Designing an antibody Fv against a Bacillaceae phospholipase

The target was a phospholipase from Bacillaceae, or possibly one domain of it: MPRKRKDRRIRRPGFCVFPGYRYCGPGCSGPGEPINAVDAACRAHDECYRIKKDYCACDRAFLKRLKKLQTPETQEGRHAHTLYQYMKVQKTFTCF

The starting Fv, numbered sequentially along its heavy and light chains, was: VH: DVQLVESGGGLVQPGGSRKLSCAASGFTPGFYFDHWVRQAPEKGLEWVAYIASTTGRAYYADTVKGRFTISRDNPKNTLFLQMTSLRSEDTAMYYCARLPFDPETGFLSDYVWGAGTTVTVSS VL: DIQLTQSPASLAVSLGQRVTISCRASESLLKDGNNYLQWYQQKPGQPPKLLIYAASKLASGVPARFSGSGSGTDFSLNIHPVEEDDIAMYFCQQLAKPPLTFGGGTKLEIK

None of these binders was made or assayed; every structure and outcome is a prediction.

Trial 1. Heavy phenylalanine 31 went to tyrosine, and light tyrosine 36 to phenylalanine. The first had rested against target Val17, Leu83 and Tyr86; the second had grazed target Val89. This binder was predicted to perform like the parent sequence, the best design so far, which stayed. The new hydroxyl hydrogen-bonded to the backbone of target Gly25, perhaps offsetting lost hydrophobic contact, while light Phe36 settled against target Val89.

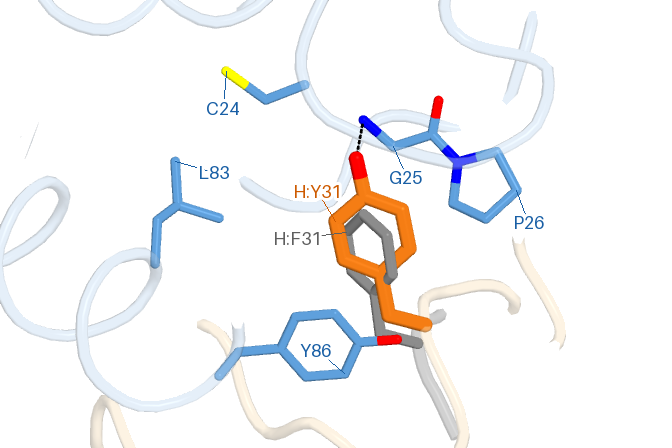
Heavy phenylalanine 31 (gray) to tyrosine (orange), near target Gly25, Pro26 and Tyr86 (blue). Here and below, any dashes link polar atoms that lie close in one sampled model; the text goes by what most predictions agree on, which may be fewer bonds.

Trial 2. Heavy phenylalanine 31 and arginine 57 both went to asparagine, light proline 98 to leucine, and light leucine 100 to glycine. Their target partners had included Tyr86, Tyr55 and Phe93. The changes compromised predicted affinity and were dropped. No reliable binding orientation emerged, possibly because too much hydrophobic surface had gone.

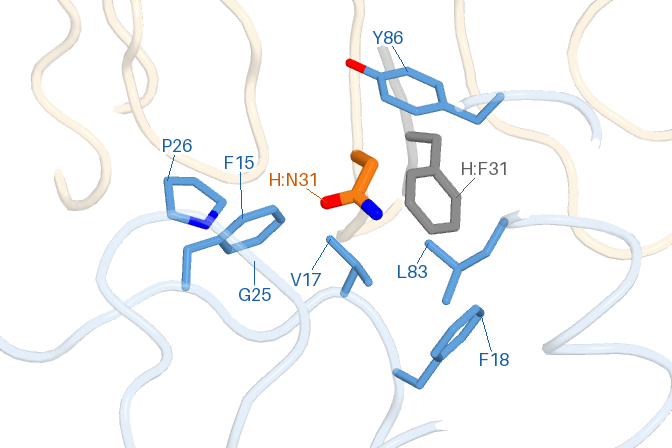
Heavy phenylalanine 31 to asparagine, overlaid near target Val17, Leu83 and Tyr86.

Trial 3. Heavy phenylalanine 101, which lay against target Thr82, Gln85 and Tyr86, went to tyrosine. Modelled binding diminished, and phenylalanine stayed. The variant could not be placed with confidence, so the hydroxyl's cost went unexplained.

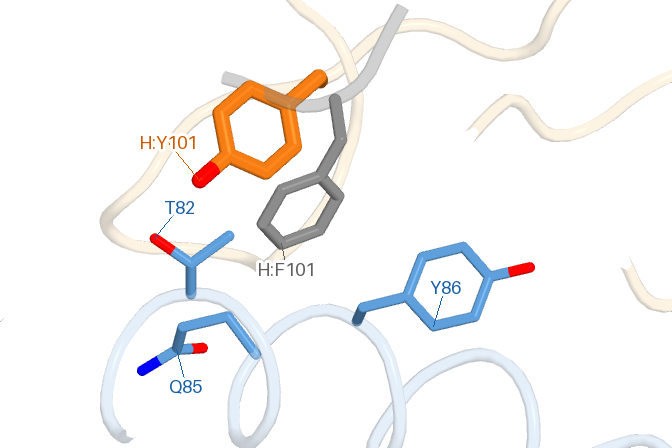
Heavy phenylalanine 101 to tyrosine, overlaid near target Thr82, Gln85 and Tyr86.

Trial 4. Light leucine 100, in contact with target Phe93, went to arginine. Computed affinity went down, and leucine stayed. The complex was uncertain, but a charge plausibly suited that aromatic neighbor poorly.

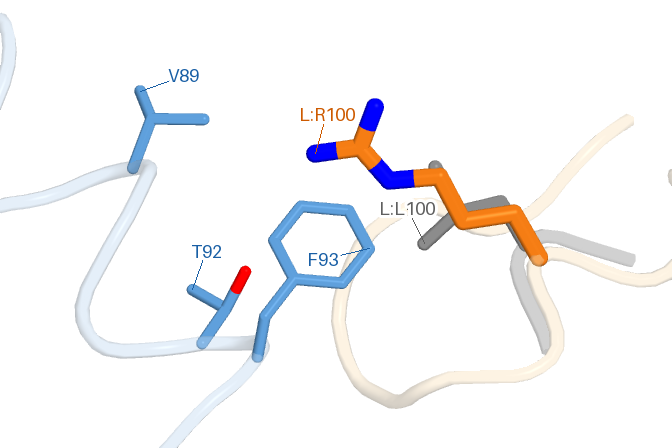
Light leucine 100 to arginine, near target Val89, Thr92 and Phe93.

Trial 5. Light leucine 95 and lysine 97 both went to asparagine. Only the lysine had a steady partner, target Phe96. The variant was expected to come out level with the parent sequence and was not kept. Light Asn97 merely brushed target Thr92, suggesting that the lysine's contact was dispensable.

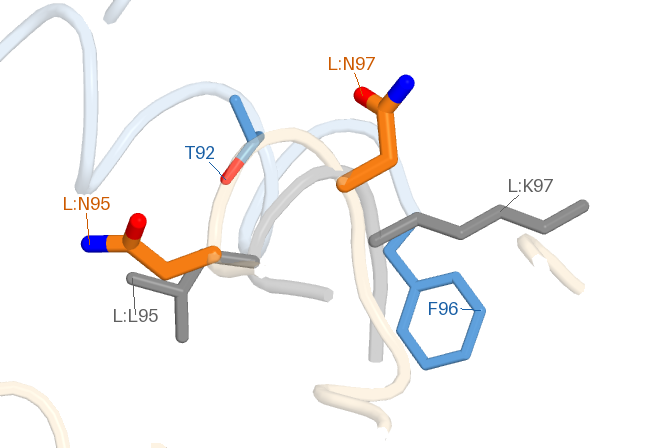
Light leucine 95 and lysine 97 to asparagine, with target Thr92 and Phe96.

Trial 6. Heavy phenylalanine 31 went to isoleucine, heavy phenylalanine 33 to leucine, heavy arginine 57 to phenylalanine, and light aspartate 32 to glutamate. Both old rings had met target Tyr86, the arginine target Tyr55, and the aspartate, faintly, target Lys91. The prediction showed little change in affinity, so the parent sequence stood. The aliphatic replacements kept the rings' partners, suggesting that hydrophobic bulk could serve. Light Glu32 formed a salt bridge with target Lys91, without a net gain for the set.

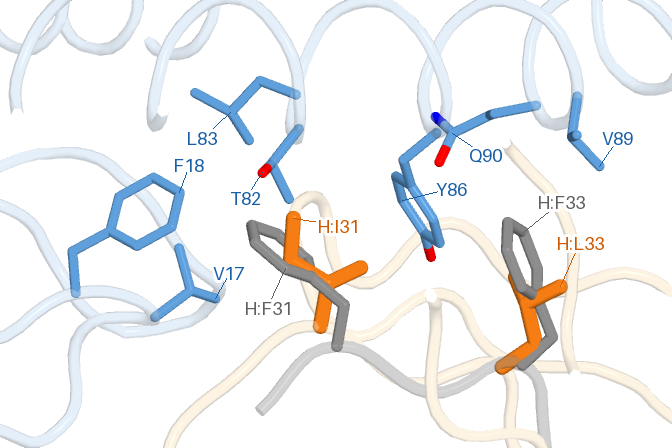
Heavy phenylalanine 31 to isoleucine and phenylalanine 33 to leucine, near target Val17, Tyr86 and Val89.

Trial 7. Heavy threonine 54, which leaned on target Tyr86, went to valine. This binder far outperformed the parent sequence in the prediction and replaced it. The valine's backbone hydrogen-bonded to target Tyr86, while heavy Thr55 reached target Met87 and bonded to target Gln90. Exchanging a hydroxyl for a methyl probably let the loop seat against a largely nonpolar patch without burying a polar side chain.

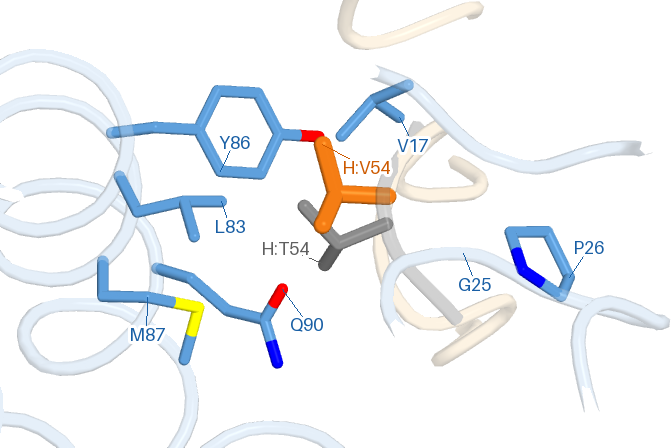
Heavy threonine 54 to valine, near target Leu83, Tyr86 and Met87.

Trial 8. Heavy tyrosine 32, whose backbone hydrogen-bonded to target Tyr86, went to lysine. The change severely compromised predicted affinity and was discarded. That bond survived, but heavy Phe33 and Thr55 lost interactions with target Gln90, so the ring may have supported the surrounding loops.

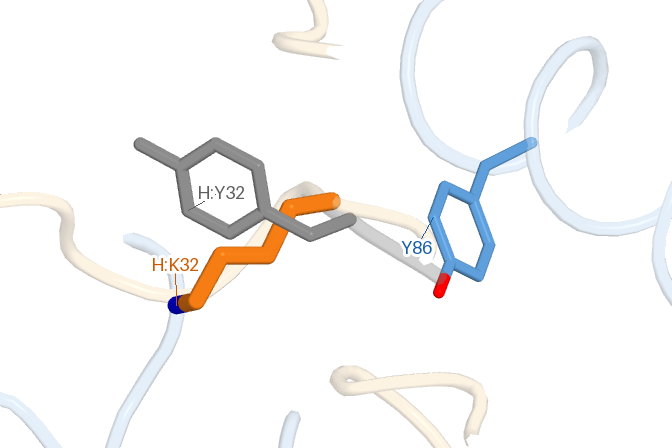
Heavy tyrosine 32 to lysine, with target Tyr86.

Trial 9. Heavy glycine 106, which skimmed target Gln85 and Val89, went to valine. Modelled binding diminished, and glycine stayed. The valine met target Gln85, but heavy Val54 and Thr55 lost their hydrogen bonds to the target. Branching so near the backbone may have shifted the fit.

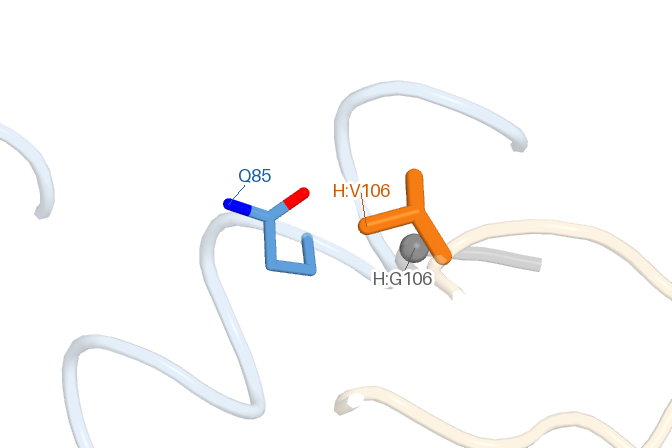
Heavy glycine 106 to valine, beside target Gln85.

Trial 10. In the heavy chain, serine 53 went to arginine, valine 54 to threonine, glutamate 104 to lysine, and serine 109 to glycine. The first two had bonded to target Tyr86; the others had no lasting contact. Computed affinity went down sharply, and nothing was kept. Backbone bonds from heavy positions 32 and 54 to that tyrosine vanished. Undoing the valine probably contributed.

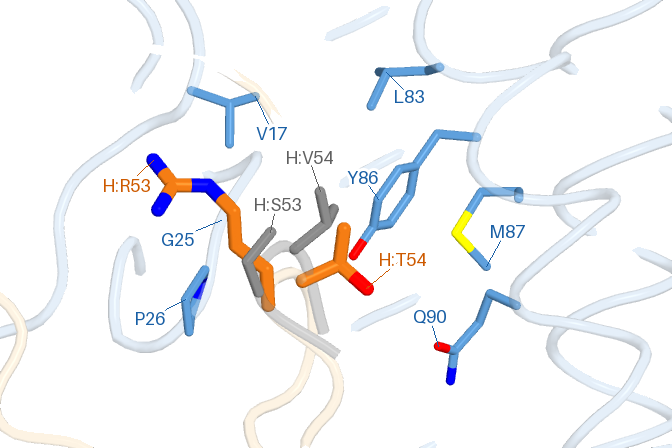
Heavy serine 53 to arginine and valine 54 to threonine, near target Pro26 and Tyr86.

Trial 11. Heavy phenylalanine 33 went to tryptophan, and light proline 98 to leucine. The ring had touched target Tyr86, Val89, Gln90 and Phe93, and the proline target Phe93 and Phe96. The pair was expected to come out ahead and was carried forward. Tryptophan kept the packing and added hydrogen bonds to target Tyr86 and Gln90. Leucine, which has the amide hydrogen that proline lacks, bonded backbone to backbone with target Phe93. Either could have supplied the gain.

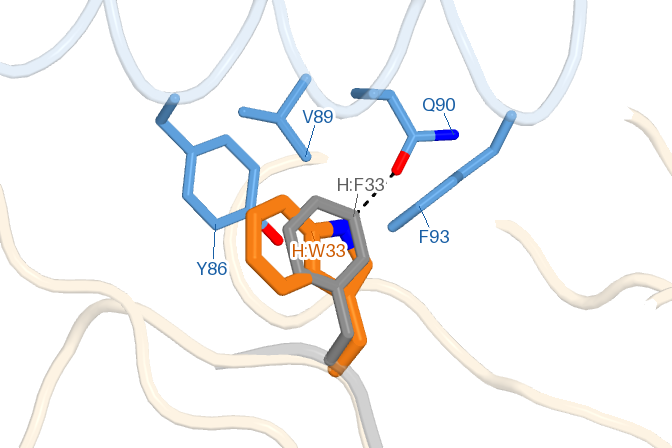
Heavy phenylalanine 33 to tryptophan, near target Tyr86, Val89, Gln90 and Phe93.

Trial 12. Heavy serine 53, bonded to target Tyr86 through both backbone and side chain, went to glutamine. The prediction was a loss in affinity, so serine stayed. Only the backbone bond remained, and the longer side chain may have fitted less well.

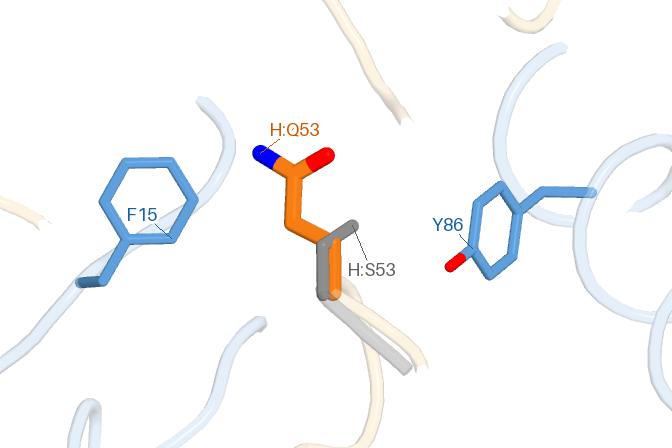
Heavy serine 53 to glutamine, near target Phe15 and Tyr86.

Trial 13. Heavy valine 54 went to threonine, and light lysine 97 to arginine. The valine had held target Tyr86, while the lysine grazed target Thr92 and Phe93. This binder was predicted to underperform the parent sequence badly and was dropped. The arginine reached target Phe96, but heavy position 54 and light Leu98 lost their backbone bonds. Threonine was again the likelier cause.

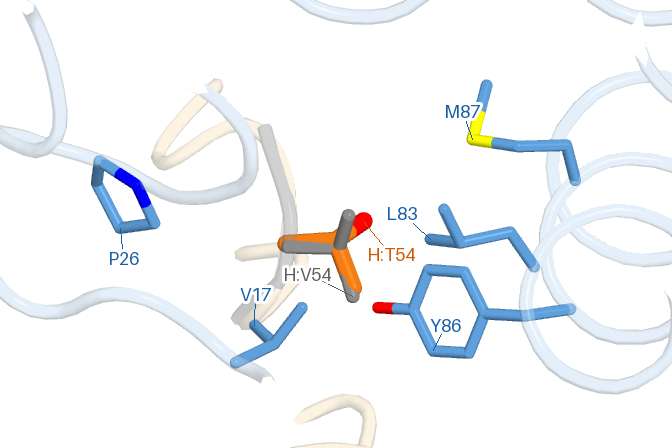
Heavy valine 54 to threonine, near target Leu83, Tyr86 and Met87.

Trial 14. Heavy alanine 52 went to proline, and heavy valine 54 to aspartate. The alanine had brushed target Tyr86 and Gln90; the valine sat against that same tyrosine. The changes greatly compromised predicted affinity and were rejected. Aspartate bonded to target Tyr86, but heavy Tyr32, Trp33 and Ser53 each lost a bond to it. A charge in these nonpolar surroundings was probably costly, though the proline's share was not isolated.

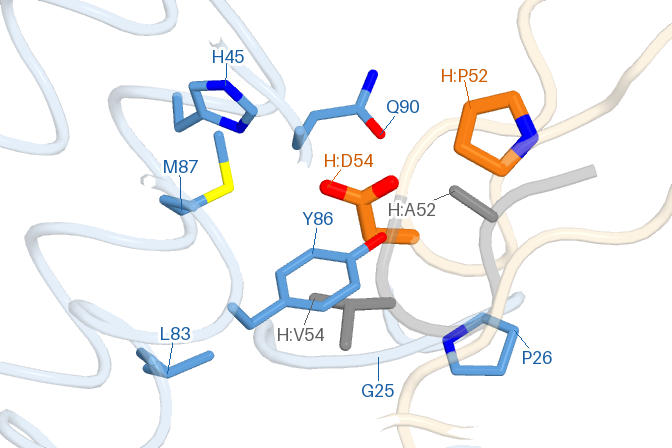
Heavy alanine 52 to proline and valine 54 to aspartate, near target Leu83, Tyr86 and Gln90.

Trial 15. Heavy glycine 30, in marginal contact with target Val17, went to proline. Modelled binding was enhanced, and the change joined the parent sequence. Proline nestled against target Val17 and may also have stiffened the loop. Heavy Ser53 lost its side-chain bond to target Tyr86, suggesting that this bond was not essential.

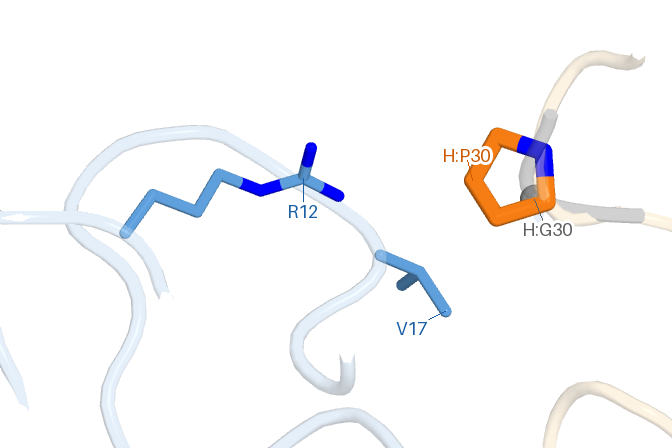
Heavy glycine 30 to proline, near target Arg12 and Val17.

Trial 16. Heavy valine 54, still against target Tyr86, went to threonine on its own. Computed affinity went down steeply, and valine stayed. The backbone now bonded to target Gly25 instead of Tyr86. As the two side chains are similar in shape, polarity was the likely problem.

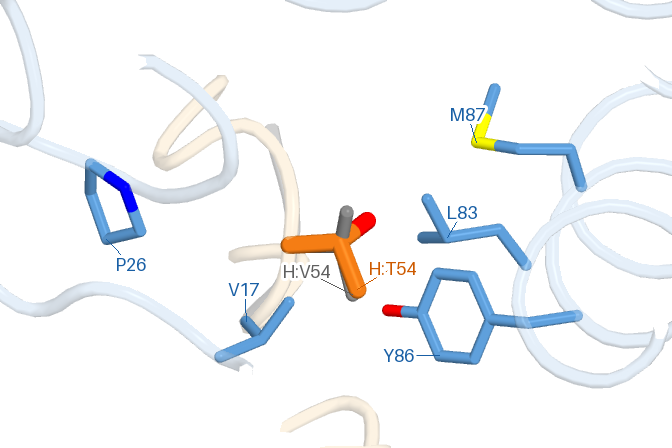
Heavy valine 54 to threonine, near target Val17, Pro26 and Tyr86.

Trial 17. Heavy glycine 106, just within reach of target Gln85 and Val89, went to histidine. The variant was expected to finish level with the parent sequence and was not adopted. Histidine lay against target Gln85 and hydrogen-bonded to target His81, to no evident benefit. It branches farther from the backbone than valine, which may be why it was tolerated.

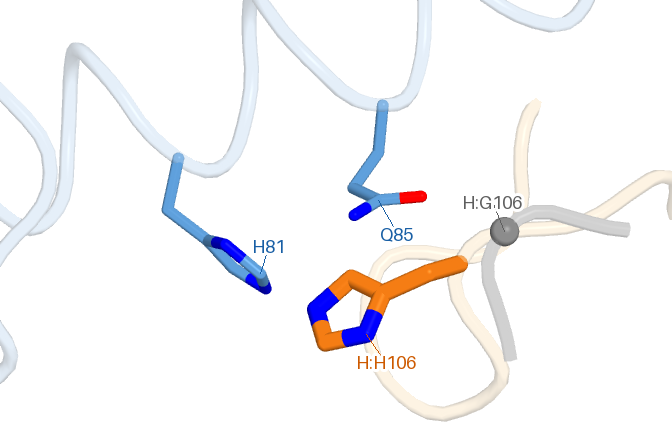
Heavy glycine 106 to histidine, near target His81 and Gln85.

Trial 18. Heavy alanine 52 went to proline, heavy arginine 57 to glutamine, heavy glycine 106 to histidine, and light alanine 96 to leucine. The arginine had engaged target Tyr49 and Tyr55; the others only skimmed the target. The prediction was a gain in affinity, and all four were kept. Glutamine preserved the arginine's contacts, while proline met target Gln90, histidine target Gln85, and leucine target Thr92 and Phe96. Fuller packing probably helped, although no single change could be credited.

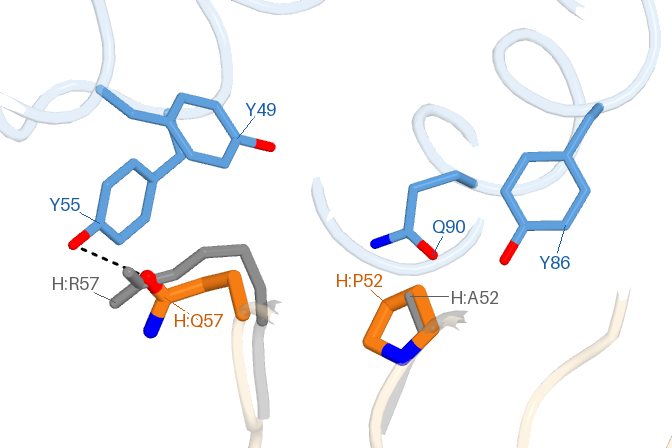
Heavy alanine 52 to proline and arginine 57 to glutamine, near target Tyr49, Tyr55 and Gln90.

That design was the best overall, predicted to bind far better than the start. It carried heavy Pro30, Trp33, Pro52, Val54, Gln57 and His106, with light Leu96 and Leu98: VH: DVQLVESGGGLVQPGGSRKLSCAASGFTPPFYWDHWVRQAPEKGLEWVAYIPSVTGQAYYADTVKGRFTISRDNPKNTLFLQMTSLRSEDTAMYYCARLPFDPETHFLSDYVWGAGTTVTVSS VL: DIQLTQSPASLAVSLGQRVTISCRASESLLKDGNNYLQWYQQKPGQPPKLLIYAASKLASGVPARFSGSGSGTDFSLNIHPVEEDDIAMYFCQQLLKLPLTFGGGTKLEIK

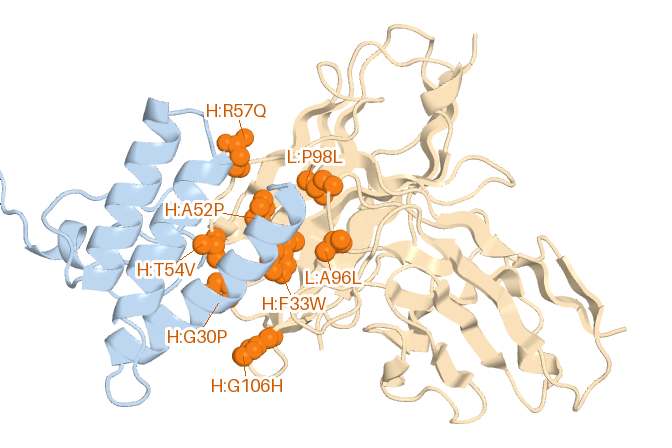
The final complex, with the target pale blue, the binder pale orange and the changed side chains as orange spheres.

So what did this target want? The predictions favored surrounding target Tyr86 with hydrophobic side chains and with backbone hydrogen bonds from heavy positions 32, 53 and 54. The clearest preference was for nonpolar valine at heavy 54. Elsewhere on the heavy chain they favored proline at 30, hydrophobic bulk at 31, tyrosine at 32, compact serine at 53 and phenylalanine at 101. Heavy Trp33, spanning target Tyr86 to Phe93, was favored in combination, as were light Leu96 and Leu98, which joined light Leu100 around target Phe93 and Phe96.

The predictions argued against polarity or charge at heavy 54, lysine at heavy 32, glutamine at heavy 53, tyrosine at heavy 101, valine at heavy 106 and arginine at light 100. Added polar contacts at the rim brought no evident predicted gain, whereas variants that lost backbone bonds to target Tyr86 consistently fell behind.